# Minibinder variants against a PTS EIIB type-3 domain-containing protein

The target is a PTS EIIB type-3 domain-containing protein from Thermoactinomycetaceae.

Target sequence: MNHTIRLLVICSWGATSSVLCQKINEAASQKGMALTAKAVGVKDWREHLESADLVMIEPQISHLRNEIEPVAKAHRKPFAQVDPVAFATMNGDQLLKQAASLLSTPRSLHRTE

Starting binder sequence: MSEAEKLEPLKRIVRMVKEVAREPGLSPEEKEEFARERLLIFKEIIGVEQFPAYFRKYKELMAAN

Predicted structure:
């Protein structure tokens, strides 16, 4: 069974995040990478977390990082904030590269754990 | 950031805002919010002191079509 990598993007605005996910999915398709990105709102991310392989948050909700990141790490989901320049420019290739980099270290090194 | 490192993302933002403006599945409000979001993040990246000059350039690039 082939598993498509599931990137969860947590966002404050669904339409914008749909454009972002479209750009990421286009980049993945062009590179032949089995990855799909999905956007969820700040009210719904908990119920989608278990099915995700990695989690990213939009820069606009960085104030929620302290709430989201510990939960993602407790579930062993790699976590990052979407790169602000890539987010502003909707650069799917850079975001895919960021996602791929995050996957190459699926266990975060926890210095204060 | 050099001027070139700021101008390239700005040109890409203009391109993306124009592309999104043509999306039939987005409301006018959603299209306006998309543009506002990009510019707000851009302002945070380049700094409040330089943003007014680049916002004027943004408006010029948007109007060029």

Every structure and every effect on binding described here is predicted by computation, not measured.

## The middle of helix 2 and the polar edge of helix 1

The first mutant carries F34I in binder helix 2, where the phenylalanine rests against target T16, V19 and M90. The mutation is predicted to destabilize the complex severely, and the model finds no reliable binding arrangement. Isoleucine is still hydrophobic, so the cause may be shape: it branches next to the backbone and may fit this helical site poorly.

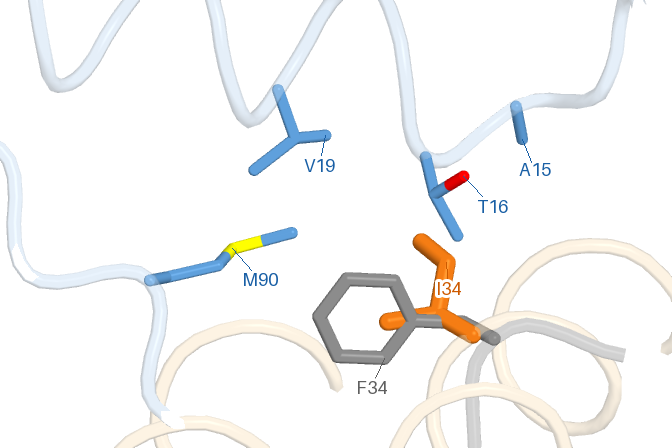
F34I, with the old side chain in gray, the new one in orange and target residues A15, T16, V19 and M90 in blue. These views use one predicted model apiece and draw its polar contacts as dashes; the text goes by what most predictions agree on, which may be fewer bonds.

In binder helix 1, R12N replaces an arginine that lies against target T89 and N91. The result is a large predicted loss, with the binder's placement left uncertain. Asparagine is polar but much shorter, and may not reach this part of the target.

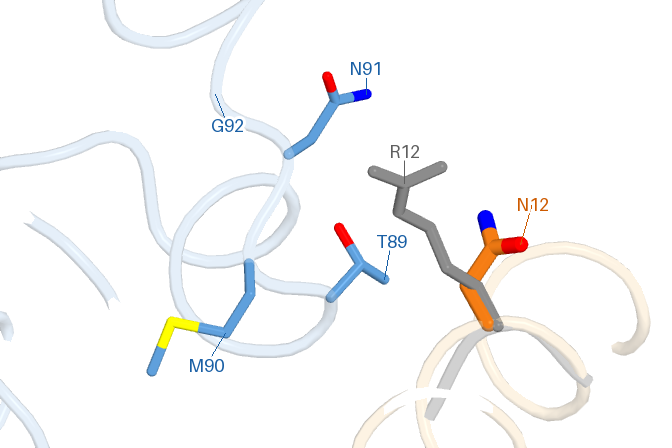
R12N, superimposed on the parent's pose, beside target T89, M90 and N91.

E37K reverses the charge of a helix 2 glutamate that hydrogen-bonds to target T16 and touches both T16 and Q60. This mutant comes out behind in the prediction, and no dependable contacts can be assigned. Glutamate can accept a hydrogen bond from the threonine hydroxyl while charged lysine cannot, which may account for the loss.

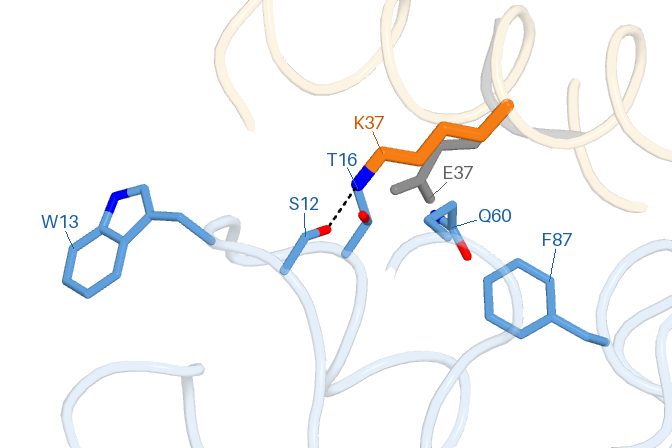
E37K with target W13, T16, Q60 and F87.

The neighbouring binder residue, R38, hydrogen-bonds to the backbone of target F87 and A88 and lies against both residues and M90. R38G, which removes this side chain, is predicted to weaken binding. The model settles on no clear pose. Glycine probably gives up these interactions and may also loosen the helix.

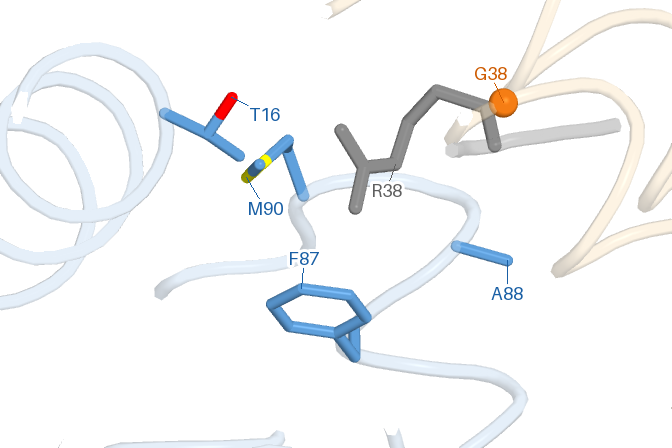
R38G, overlaid on the parent's pose, with target F87, A88 and M90.

R38F puts an aromatic ring in place of the same arginine, opposite target F87, A88 and M90. By the model, this mutant is far less likely to bind, and its docking is unresolved. Bulk alone seems insufficient here, since phenylalanine has neither the flexibility of arginine nor its hydrogen-bond donors.

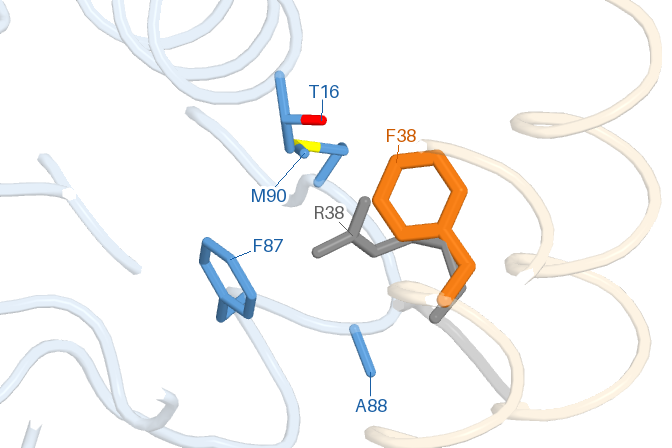
R38F, overlaid on the parent's pose, near target F87, A88 and M90.

R12L places a hydrophobic residue where the helix 1 arginine meets target T89 and N91. It falls far behind the parent sequence in the prediction and yields no trustworthy pose. As neither leucine nor asparagine substitutes, the site may depend on arginine's length, its charge or both.

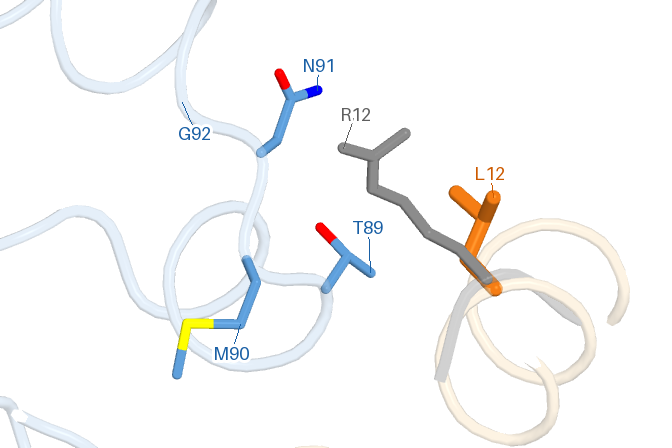
R12L beside target T89, M90 and N91.

E37F exchanges the binder glutamate facing target T16 and Q60 for an aromatic residue. Binding is predicted to weaken sharply, with no well-defined complex. The ring cannot replace the hydrogen bond to T16 and may crowd these polar target residues.

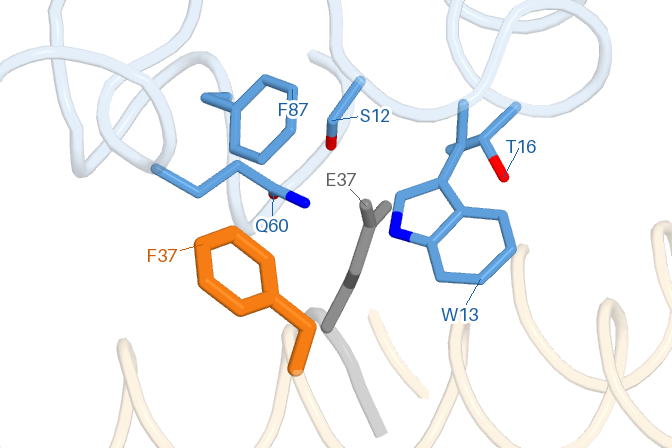
E37F with target W13, T16, Q60 and F87.

## The patch around target P84 to A88

I41V trims a methyl group from a helix 2 isoleucine that touches target Q60, P84, F87 and A88. The prediction is essentially unchanged, so the starting design remains the parent sequence. Valine keeps P84, F87 and A88 but no longer reaches Q60. Elsewhere, binder V20 and F34 lose contact with target V19, and binder E37 no longer packs against target T16. The smaller residue appears to preserve enough of the hydrophobic fit.

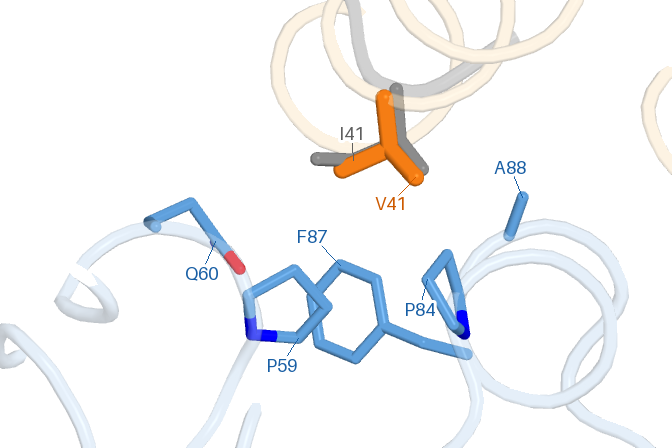
I41V among target P59, Q60, P84, F87 and A88.

P9I replaces a proline in binder helix 1 that only grazes target T89. The mutation is predicted to stabilize the complex and becomes part of the parent sequence. The isoleucine now rests on target V85, although packing is lost between binder I13 and target T89, and between binder E37 and target T16. The gain may come from the new hydrophobic contact, from a more regular helix without proline, or from both.

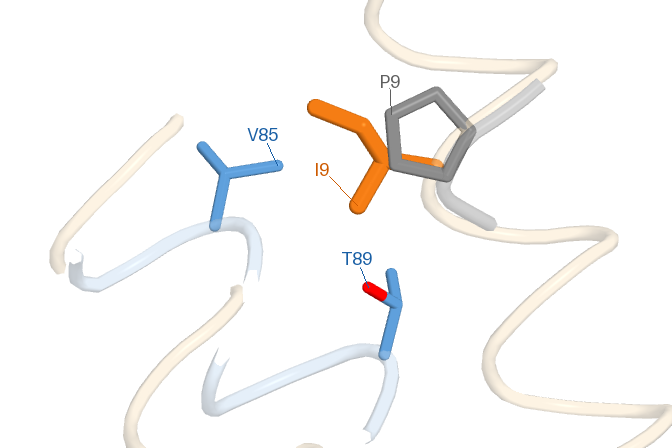
P9I with target V85 and T89.

In this parent sequence, binder R38 lies against target F87, A88 and M90 and hydrogen-bonds to the A88 backbone. R38D brings a large predicted loss, and the binder cannot be placed reliably. A short, negative side chain is probably a poor partner for backbone carbonyls. Like glycine and phenylalanine, it lacks arginine's combination of reach and hydrogen-bond donors.

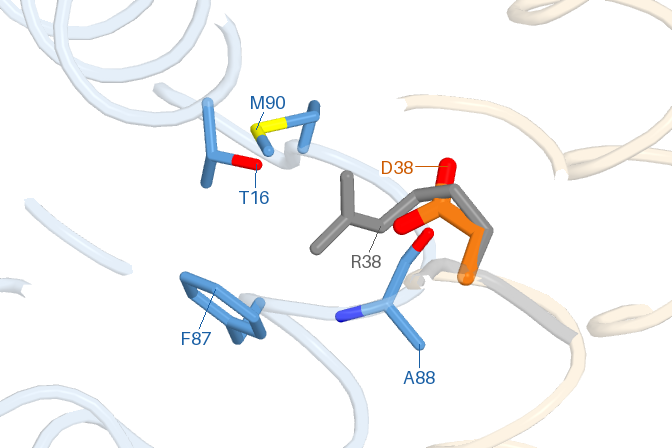
R38D, superimposed on the parent's pose, with target F87, A88 and M90.

## The binder loop and the face of helix 2

L26A shortens a leucine in the binder's loop that has no consistent contact with the target. The model makes this mutant much less likely to bind and gives it no settled pose. The parent's interface contacts do not explain this, though the leucine may support the binder's own fold.

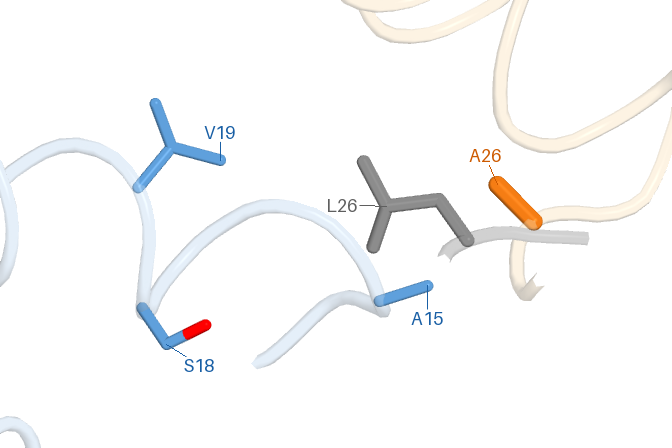
L26A near target A15, S18 and V19.

I45D introduces a charge late in helix 2, where isoleucine covers target P84 and V85. It is predicted to destabilize the complex greatly, leaving the binding geometry uncertain. Aspartate would probably have to shed water against two nonpolar side chains with little in return.

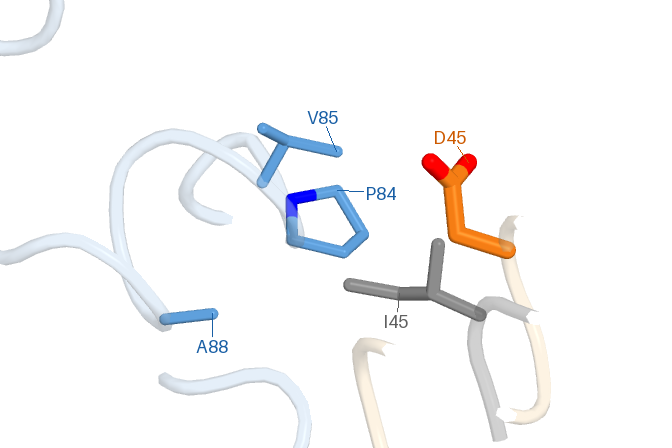
I45D with target P84, V85 and A88.

I41V is next made in the parent sequence carrying P9I, where the isoleucine touches target Q60, F87 and A88. Here it comes out ahead in the prediction and is carried forward. Valine sits against target P84 and F87, while binder R38 loses its hydrogen bond to the backbone of target A88. These contacts do not clearly explain the gain. Because the same mutation was neutral before P9I, its effect seems to depend on that background, perhaps through a small shift in how the helices sit.

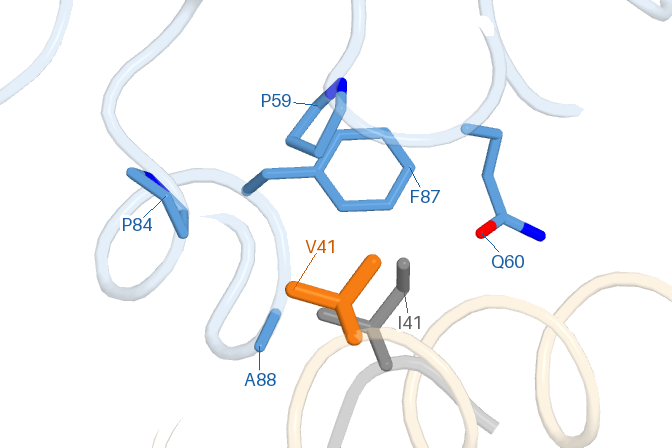
I41V with target P59, Q60, P84, F87 and A88.

F34L changes the helix 2 phenylalanine, which now contacts target T16 and M90. The mutation is predicted to strengthen binding and joins the parent sequence. Leucine touches target T16 and V19, and contacts also form from binder I13 to target T89 and from binder L26 to target V19. An aromatic ring is apparently unnecessary. Leucine branches farther from the backbone than isoleucine and favors helices more, which may explain the contrast with F34I, although the two have different parents.

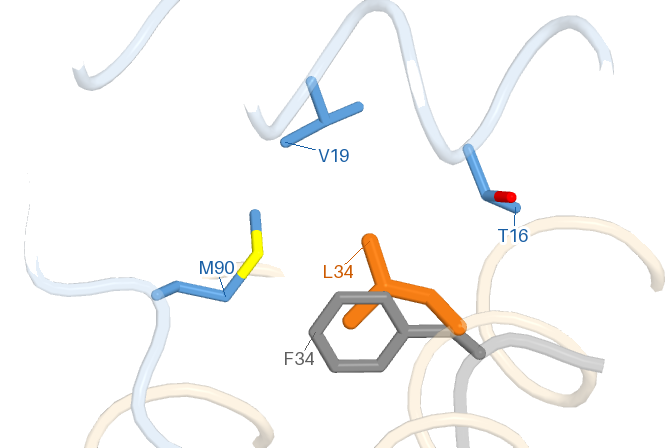
F34L with target T16, V19 and M90.

E37Q neutralizes the binder glutamate that hydrogen-bonds to target T16 and leans on target Q60. The mutant comes out about level in the prediction, and E37 is retained. Glutamine makes both of the same contacts. Together with the lysine and phenylalanine mutants, this suggests that a hydrogen-bond acceptor of suitable length matters more than negative charge.

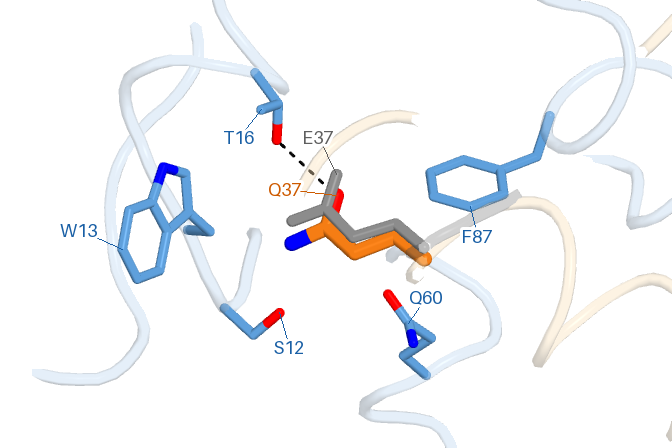
E37Q with target W13, T16, Q60 and F87.

I45A reduces the binder side chain over target P84 and V85 to a methyl group. The predicted loss is large, and I45 stays. Alanine makes no lasting contact with the target. Binder E19 gains a salt bridge to target K23 and binder L34 reaches target M90, but these apparently do not compensate. Taken with I45D, the result points to a need for nonpolar bulk at this position.

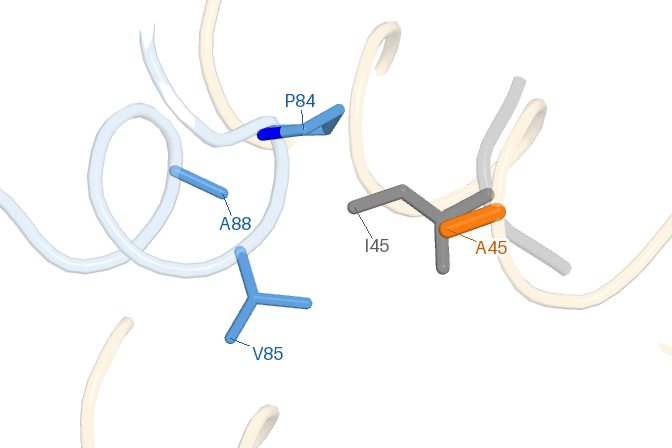
I45A with target P84, V85 and A88.

## The interface as a whole

The best design carries P9I, F34L and I41V. It comes out far ahead of the starting design in the prediction, and its interface is modelled with confidence.

Final binder sequence: MSEAEKLEILKRIVRMVKEVAREPGLSPEEKEELARERLLVFKEIIGVEQFPAYFRKYKELMAAN

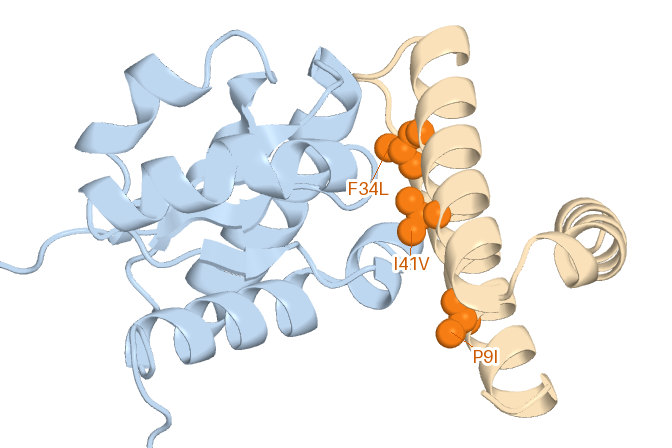
The final complex, with the target in pale blue, the binder in pale orange and the side chains that differ from the start as orange spheres.

The predictions favor aliphatic side chains matched in size and shape to two target patches. Around target P84, V85 and F87, these are isoleucine at binder positions 9 and 45 and, once I9 is present, valine at 41. At target T16 and V19, they are leucine at binder position 34 and the loop leucine at 26, which matters even in a design where it makes no steady contact. Binder I13 and M16 also cover target A88 to M90, but no mutant tests them.

Among polar residues, the predictions favor glutamate or glutamine at binder position 37 to hydrogen-bond with target T16, arginine at 38 to reach the target backbone around F87, and arginine at 12 against target T89. They disfavor a small or acidic residue at binder position 45, isoleucine at 34, alanine at 26, lysine or phenylalanine at 37, and every tested replacement of the two arginines.